# Mutating a minibinder against prefoldin subunit beta

The target is prefoldin subunit beta from Candidatus Pacearchaeota.

Target sequence: MDQEKIQELQVLERNLQNFSMQRQAFQMELNEAENALNEIKNSSSDIYKMTGTIMIKADKEKTVKELEEKKKLLEMRISSIEKQESLVSSNAEKIRKEIEKDKK

Starting binder, 63 residues: MFTFYFIIRKDKSSGRYKVKPHLITRDRELRRSFRRLAPRLSSEGSEEDVVRLAARLARRLLQ

Predicted structure:
Amino acid sequence: MDQEKIQELQVLERNLQNFSMQRQAFQMELNEAENALNEIKNSSSDIYKMTGTIMIKADKEKTVKELEEKKKLLEMRISSIEKQESLVSSNAEKIRKEIEKDKK
Amino acid sequence: MFTFYFIIRKDKSSGRYKVKPHLITRDRELRRSFRRLAPRLSSEGSEEDVVRLAARLARRLLQ
């Protein structure tokens, strides 16, 4: 019984670490998009965009729209991961308390 | 997947062009490489000069 709970807890903790790493990666991408957006909006500037191997001069208004849409998508993905982290964390805590109870 | 933006501005006081590279990526290794190489992009000059240097940085990161 306790061995099964310990194994289940280890799986949940591994999943939580994986979600945390995903969230951190998306958060960094969001920060980078926000920084670019701030730079574009606060200055009169020419924008060059490179995707793959091609460098092109980009339209400012289209680029702002694209970055704002990317920001919203990233925020939604981060929120979804945070909800999953909360559920996994709650389950792990419940099992951890059951293990502590059985030791008494 | 990644997107590079190179924001090129004319400095009003000097008349020279500056580049600010922005990398947007989930790739931790690519971000690390970018952060190491981007300060070496010391670029003021004509617009053509700064665009050429930005392209060189991007190609180096893709190797």

Every structure here is computed, and every verdict on binding is a prediction drawn from a modelled interface, not a measurement.

## 1. Do Ile24→Leu and Ala54→Ser hurt binding?

No, they are predicted to help, and this mutant replaces the starting binder as the working design. On the binder's second strand, Leu24 keeps isoleucine's contacts with target Glu29, Glu32 and Ala33 but lets go of Lys70. Position 54, in the second helix, only grazes target Met55 before and after. Binder Phe2 and Thr3 gain contact with target Thr51, while binder Arg26 loses its salt bridge to target Glu29. Leucine's branching may fit the target's helix better, but neither mutation is isolated.

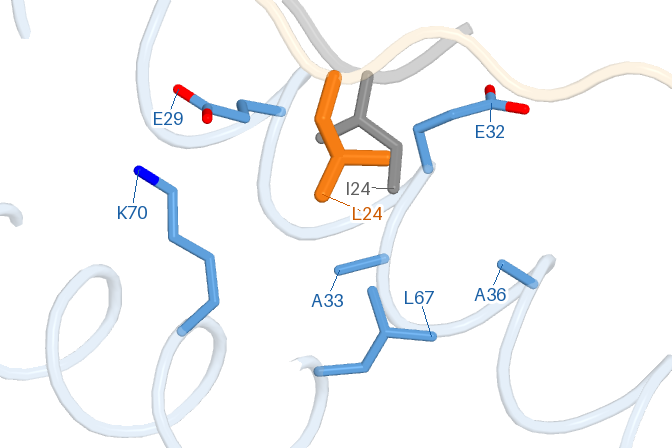
Ile24→Leu near target Glu29, Glu32, Ala33 and Lys70, with the old side chain gray, the new one orange and target residues blue. The close-ups each come from a single predicted structure, whose polar contacts are dashed; the text follows the consensus of the predictions, so the two can differ.

## 2. Do Thr3→Asp and His22→Asp make the binder less effective?

Yes, far less by prediction, and no reliable bound structure emerges. In the working design, first-strand Thr3 touches target Lys49 and Thr51, while second-strand His22 hydrogen-bonds to target Glu32 and lies against Asn35 and Ala36. Aspartate suits strands poorly, and at position 22 it would probably be repelled by the target's glutamates.

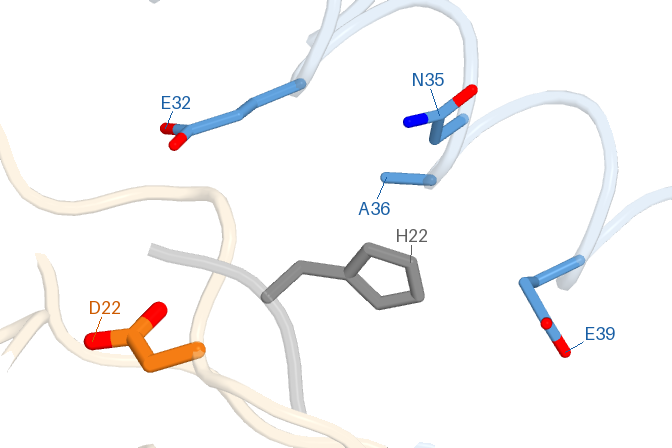
His22→Asp beside target Glu32, Asn35, Ala36 and Glu39.

## 3. Are Leu24→Ala, Arg26→Asp and Ala58→Arg a gain or a loss?

Seemingly a large loss, as the prediction finds no convincing way to dock this mutant. Alanine would give up much of Leu24's packing against the target's helix. Loop residue Arg26 touches target Phe26 and lies near Arg77, which might welcome aspartate, but the target's Glu29 would not. Second-helix Ala58 sits against target Met50, where arginine may be too bulky. Any of these could be responsible.

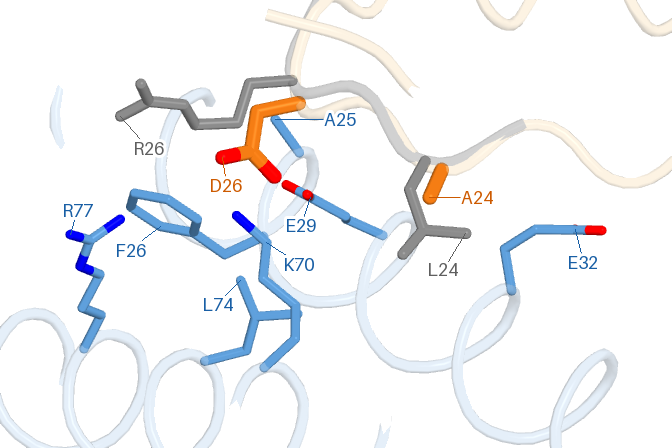
Leu24→Ala and Arg26→Asp laid onto the working design's pose, near target Phe26, Glu29, Glu32 and Arg77.

## 4. Is Thr25→Asn tolerated?

No, predicted affinity falls sharply. In the loop after the binder's second strand, Thr25 only brushes target Ala25 and Glu29, and asparagine still brushes Glu29. Farther away, binder Phe2 and Thr3 lose contact with target Thr51. The local contacts do not explain so large a drop, though threonine may help shape the loop.

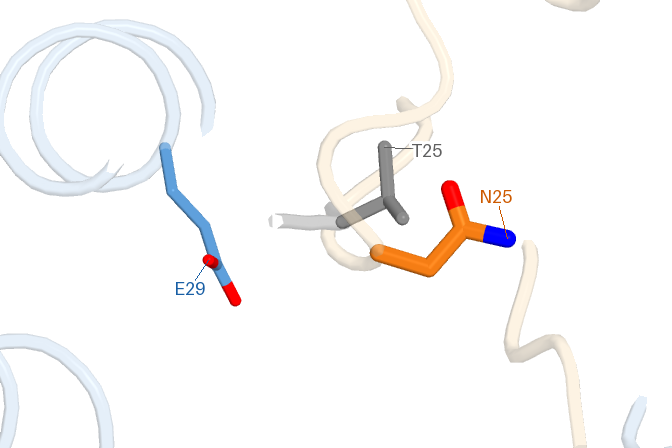
Thr25→Asn beside target Glu29.

## 5. Would Tyr5→Trp, Lys20→Phe and Arg31→Met hurt binding?

Yes, binding is predicted to suffer. On the first strand, Trp5 keeps tyrosine's packing against target Lys49, Thr63 and Leu67 and adds Ile47, but loses the hydrogen bond to Glu66. On the second, Phe20 touches target Glu39 without lysine's salt bridge. In the first helix, Met31 keeps arginine's contact with target Met28 and adds Glu32. The added packing may not repay the lost polar bonds.

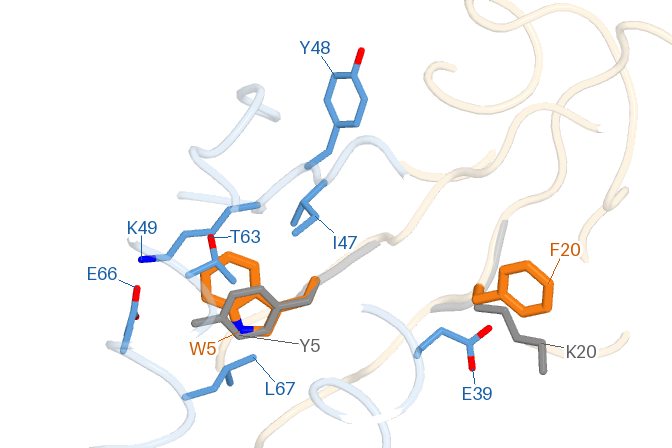
Tyr5→Trp and Lys20→Phe among target Glu39, Ile47, Lys49, Thr63, Glu66 and Leu67.

## 6. Is the binder less effective with Phe6→His, Arg9→Thr and Ala58→Trp?

Yes, it is expected to be much less effective. On the first strand, His6 keeps the backbone hydrogen bond to target Tyr48 but loses phenylalanine's packing on target Met55. Thr9, on the same strand, touches target Ser45 as arginine does. Trp58 still meets target Met50, with far more bulk to accommodate. Lost hydrophobic packing and crowding are both plausible causes.

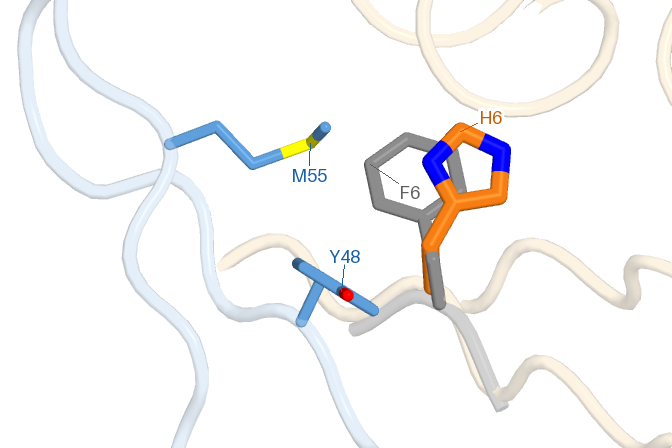
Phe6→His beside target Tyr48 and Met55.

## 7. Would you call Tyr5→Lys, Leu24→Phe and Glu47→Asp a gain or a loss?

A heavy predicted loss, with no trustworthy complex to inspect. Lysine would replace Tyr5's ring with a positive charge beside target Lys49, and phenylalanine would need more room than Leu24 against the target's helix. In the binder's second helix, Glu47 hydrogen-bonds to target Tyr48 and lies near Asp46. The shorter aspartate might miss that bond while keeping the repulsion.

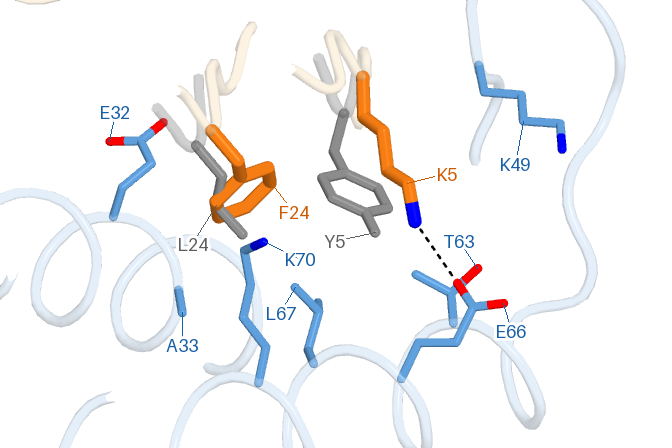
Leu24→Phe and Tyr5→Lys among target Glu32, Ala33, Lys49, Glu66, Leu67 and Lys70.

## 8. Is Phe6→His tolerated on its own?

No, this mutation alone greatly lowers predicted affinity. His6 keeps the backbone bond to target Tyr48 and this time also touches target Met55, while contacts shift around the binder's N-terminus. Merely reaching the methionine appears insufficient. The site probably needs phenylalanine's larger, nonpolar ring, which may also support the binder's own core.

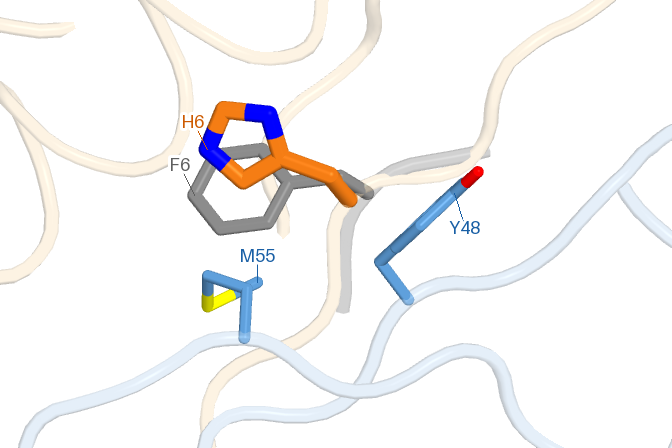
Phe6→His as a single mutation, near target Tyr48 and Met55.

## 9. Do Ile8→Ala, Phe34→Val and Ala55→Met harm binding?

Yes, modelled binding suffers badly. First-strand Ala8 retains the backbone bond to target Asp46 and still touches Tyr48, though with less nonpolar surface than isoleucine. In the first helix, Val34 loses phenylalanine's faint contact with target Glu32. Second-helix position 55 touches the target's Met55 as either residue. The contacts change little, so disturbed packing within the binder may contribute.

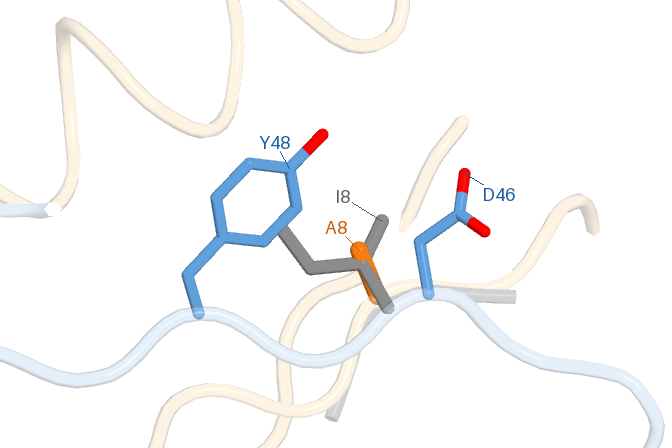
Ile8→Ala beside target Asp46 and Tyr48.

## 10. Do Phe2→Tyr and His22→Phe leave the binder less effective?

No, it is predicted to be about equally effective, and the working design stands. Near the N-terminus, Tyr2 loses phenylalanine's contacts with target Thr51 and Gly52. Phe22 gives up histidine's hydrogen bond to target Glu32 but extends its packing to Glu39, and the backbone of binder Leu23 now bonds to Glu32. A gain and a loss may cancel, or both mutations may matter little.

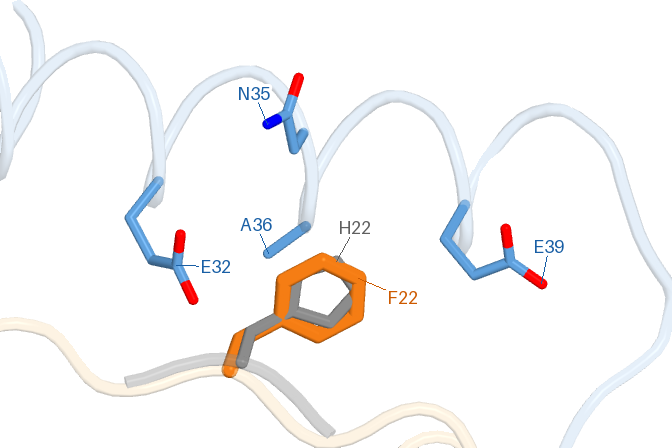
His22→Phe against target Glu32, Asn35, Ala36 and Glu39.

## 11. Is His22→Tyr a gain or a loss?

A predicted gain, and this mutant becomes the working design. Like phenylalanine, tyrosine spans target Glu32, Asn35, Ala36 and Glu39, and Leu23's backbone bond to Glu32 appears in place of histidine's. A larger ring seems to cover this stretch of helix better, with the small Ala36 leaving it room. The previous mutant also changed position 2, so the comparison cannot show whether the hydroxyl matters.

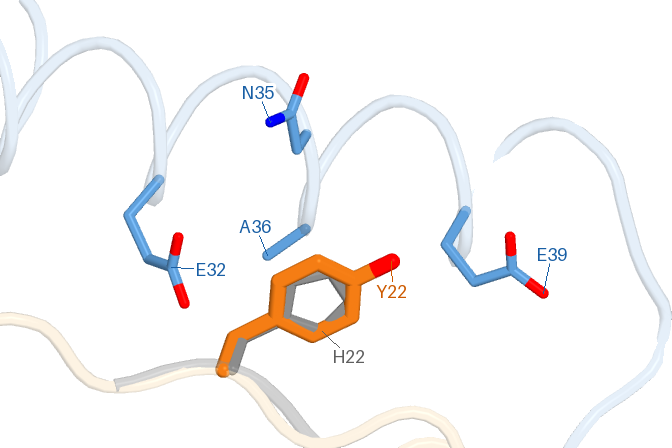
His22→Tyr against target Glu32, Asn35, Ala36 and Glu39.

## 12. Can the binder take Ser54→Phe without losing affinity?

No, the predicted loss is large. Serine in the second helix only skims target Met55, and phenylalanine finds no steady contact with the target. Binder Ile7 also loses target Ile47. Alanine and serine both fit at position 54, so a bulky ring may distort the binder's packing around its first strand.

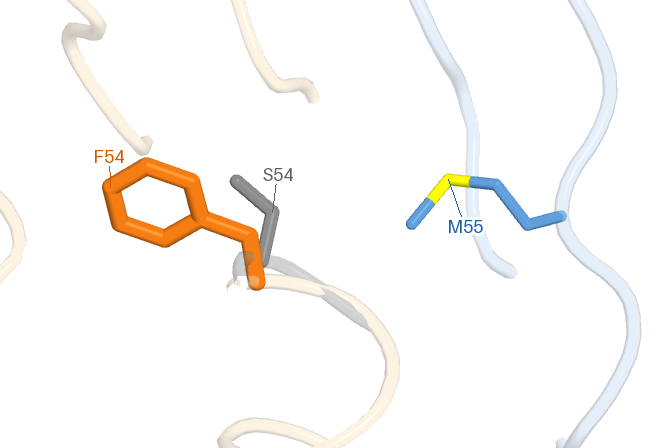
Ser54→Phe near target Met55.

## 13. Does Leu24→Phe by itself hurt binding?

Yes, severely, according to the prediction. The ring keeps target Glu32 and Ala33, leaves Glu29, and reaches Leu67 and Lys70. Meanwhile binder Tyr22 loses target Glu32, and binder Ile7 trades target Ile47 for Ala36. Phenylalanine appears too large for this site, reaching new residues at the expense of its neighbours' fit.

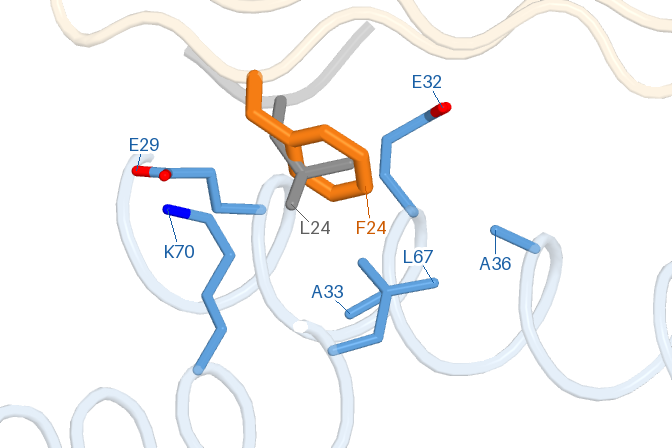
Leu24→Phe among target Glu29, Glu32, Ala33, Leu67 and Lys70.

## 14. Do Ile8→Val, Arg9→Lys and Pro39→Gly make the binder less effective?

Yes, the prediction is for weaker binding. Val8 keeps isoleucine's contacts and adds a backbone bond to target Ser45. Lys9 preserves the salt bridge that arginine makes to target Glu39 in this working design, and adds hydrogen bonds to Ser43 and Ser45. First-helix position 39 has no steady target contact either way. These contacts do not explain the decline, though valine's smaller size or glycine's flexibility might.

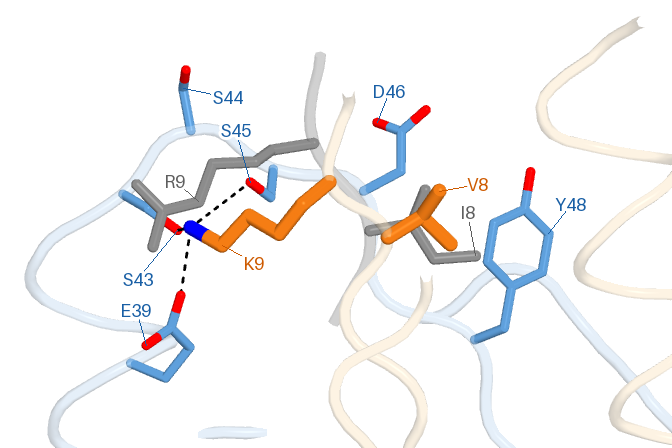
Arg9→Lys and Ile8→Val near target Glu39, Ser43, Ser45, Asp46 and Tyr48.

## 15. Do Ile8→Leu, Phe34→Ala and Glu47→Ser add up to a gain or a loss?

A loss, by prediction. Leu8 keeps the backbone bond to target Asp46 and packs against both that residue and Tyr48. Ser47 removes a negative charge near target Asp46 but makes no steady contact itself, and Ala34 no longer grazes target Glu32. Since the first two changes look harmless, one possible cause is a cavity left in the binder by removing Phe34's ring.

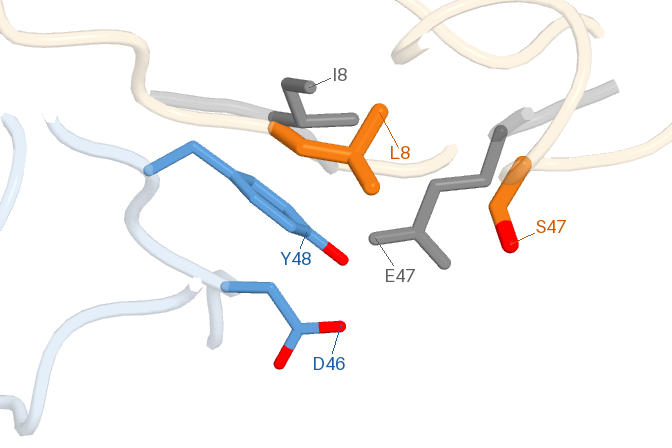
Ile8→Leu and Glu47→Ser near target Asp46 and Tyr48.

## 16. Is Leu23→Gln tolerated?

No, expected affinity drops steeply. Second-strand Leu23 hydrogen-bonds to target Glu32 through its backbone, whereas Gln23 hardly meets that residue. Binder Ile7 also loses target Ile47. Glutamine has the same backbone atoms, so the effect is probably indirect: leucine's hydrophobic side chain may hold the strand in position.

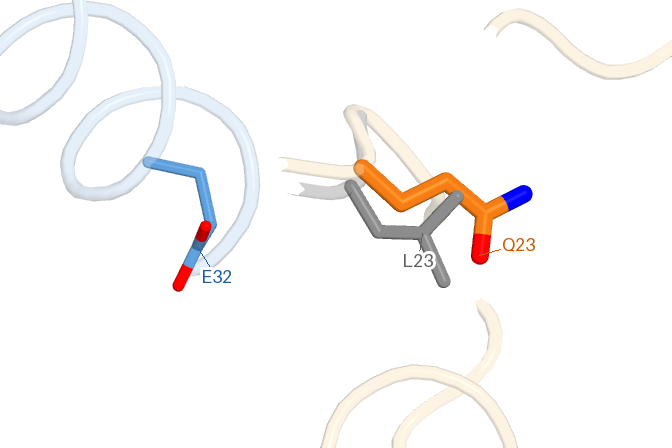
Leu23→Gln beside target Glu32.

## 17. Does binding suffer with Ile8→Phe, Phe34→His and Leu62→Ile?

Yes, the predicted damage is large. Phe8 keeps the backbone bond to target Asp46 and adds packing there to its contact with Tyr48. His34 grazes target Glu32 as before. At the end of the second helix, Ile62 adds Thr53 to leucine's light contacts with target Met50 and Gly52. The contacts offer no clear cause, but every mutant that replaces Phe34 has fared worse, hinting at a structural role.

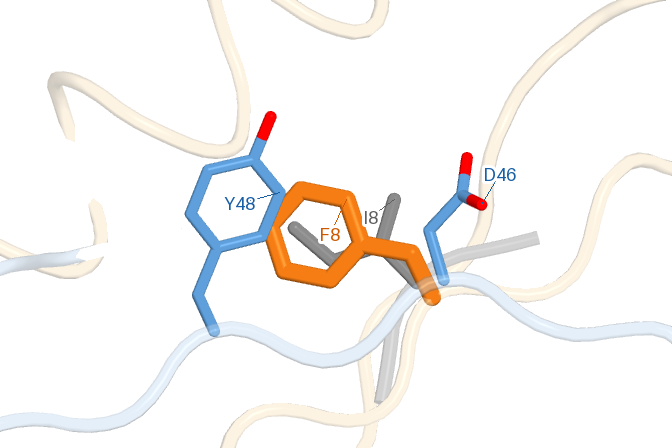
Ile8→Phe beside target Asp46 and Tyr48.

## 18. Do Ile8→Leu, Arg31→Met and Val50→Ile render the binder less effective?

No, it is predicted to be more effective, and this mutant becomes the working design. Leu8 again packs on target Asp46 and Tyr48, and Met31 adds target Glu32 to its contact with Met28. Second-helix position 50 has no steady target contact as either residue. Binder Arg26 gains target Ala25 and Glu29, while Tyr22 loses Glu32. Better nonpolar packing is a plausible reason, but Leu8 and Met31 each appeared in a weaker mutant, so only the combination earns credit.

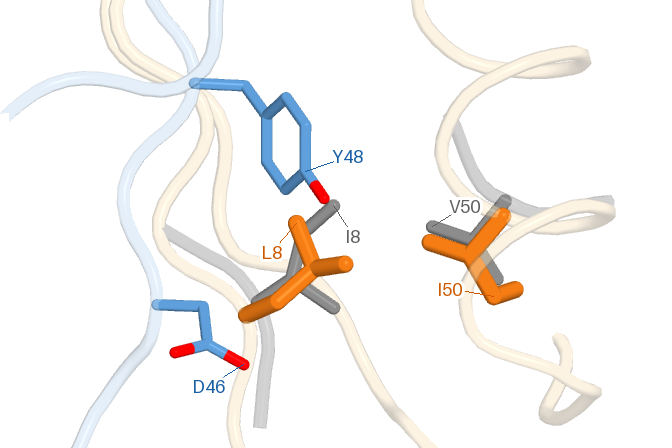
Ile8→Leu and Val50→Ile near target Asp46 and Tyr48.

## 19. Is Arg9→Thr alone a gain or a loss?

Seemingly neither: the prediction is a wash, and the working design stands. On the first strand, arginine touches target Ser43, and threonine touches Ser45 instead. Arginine's salt bridge to target Glu39 comes and goes between designs, suggesting that this position does not need a long, charged side chain.

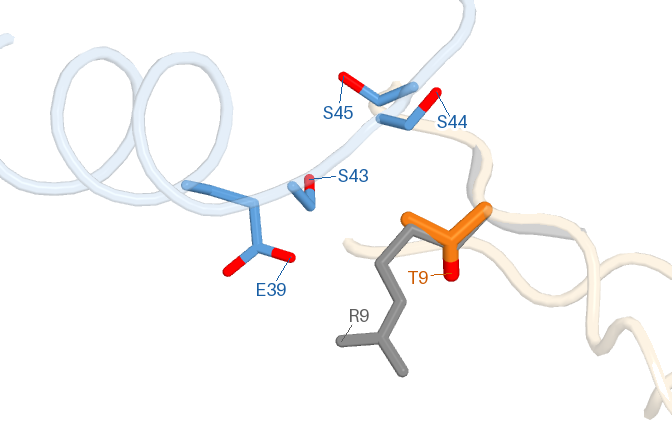
Arg9→Thr near target Glu39, Ser43, Ser44 and Ser45.

## Which design comes out best?

Mutant 18 does, with a confidently modelled interface and far better predicted binding than the starting binder. It carries Ile8→Leu, His22→Tyr, Ile24→Leu, Arg31→Met, Val50→Ile and Ala54→Ser.

Final sequence: MFTFYFILRKDKSSGRYKVKPYLLTRDRELMRSFRRLAPRLSSEGSEEDIVRLSARLARRLLQ

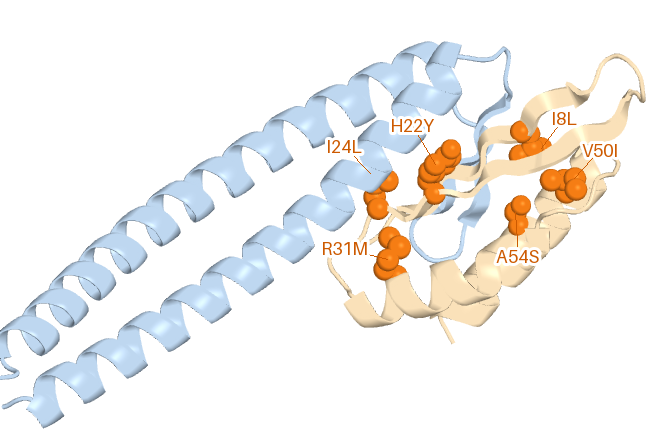
The final complex, with the target pale blue, the binder pale orange and the side chains that differ from the start as orange spheres.

## What does this target want from a binder?

The predictions favor a binder strand paired with the target's, with the backbones of binder Phe4, Phe6 and Leu8 bonding to target Met50, Tyr48 and Asp46. Along it, they favor phenylalanine at position 6 against target Met55, a mid-sized aliphatic residue at 8 against Tyr48, and Ile7 against target Ile40 and Ile47. Position 9 accepts arginine or threonine. Tyr5, against target Lys49, Thr63 and Leu67, and Lys20, paired with target Glu39, are worth keeping, though both were only changed alongside other residues.

Against the target's acidic helix, the predictions favor tyrosine at binder position 22 over Asn35 and Ala36, and leucine at 24 against Glu29, Glu32 and Ala33. Binder Arg26 supplies a salt bridge to target Glu29, and Met31 covers target Met28.

The clearest things to avoid in the binder are histidine at 6, phenylalanine at 24 or 54, glutamine at 23 and asparagine at 25, each a large predicted loss by itself. Combined mutants also caution against aspartate facing the acidic helix, bulk at 58 and replacing Phe34. Extra contacts alone are a poor guide, since the predictions seem to depend as much on side chains that keep the binder in shape.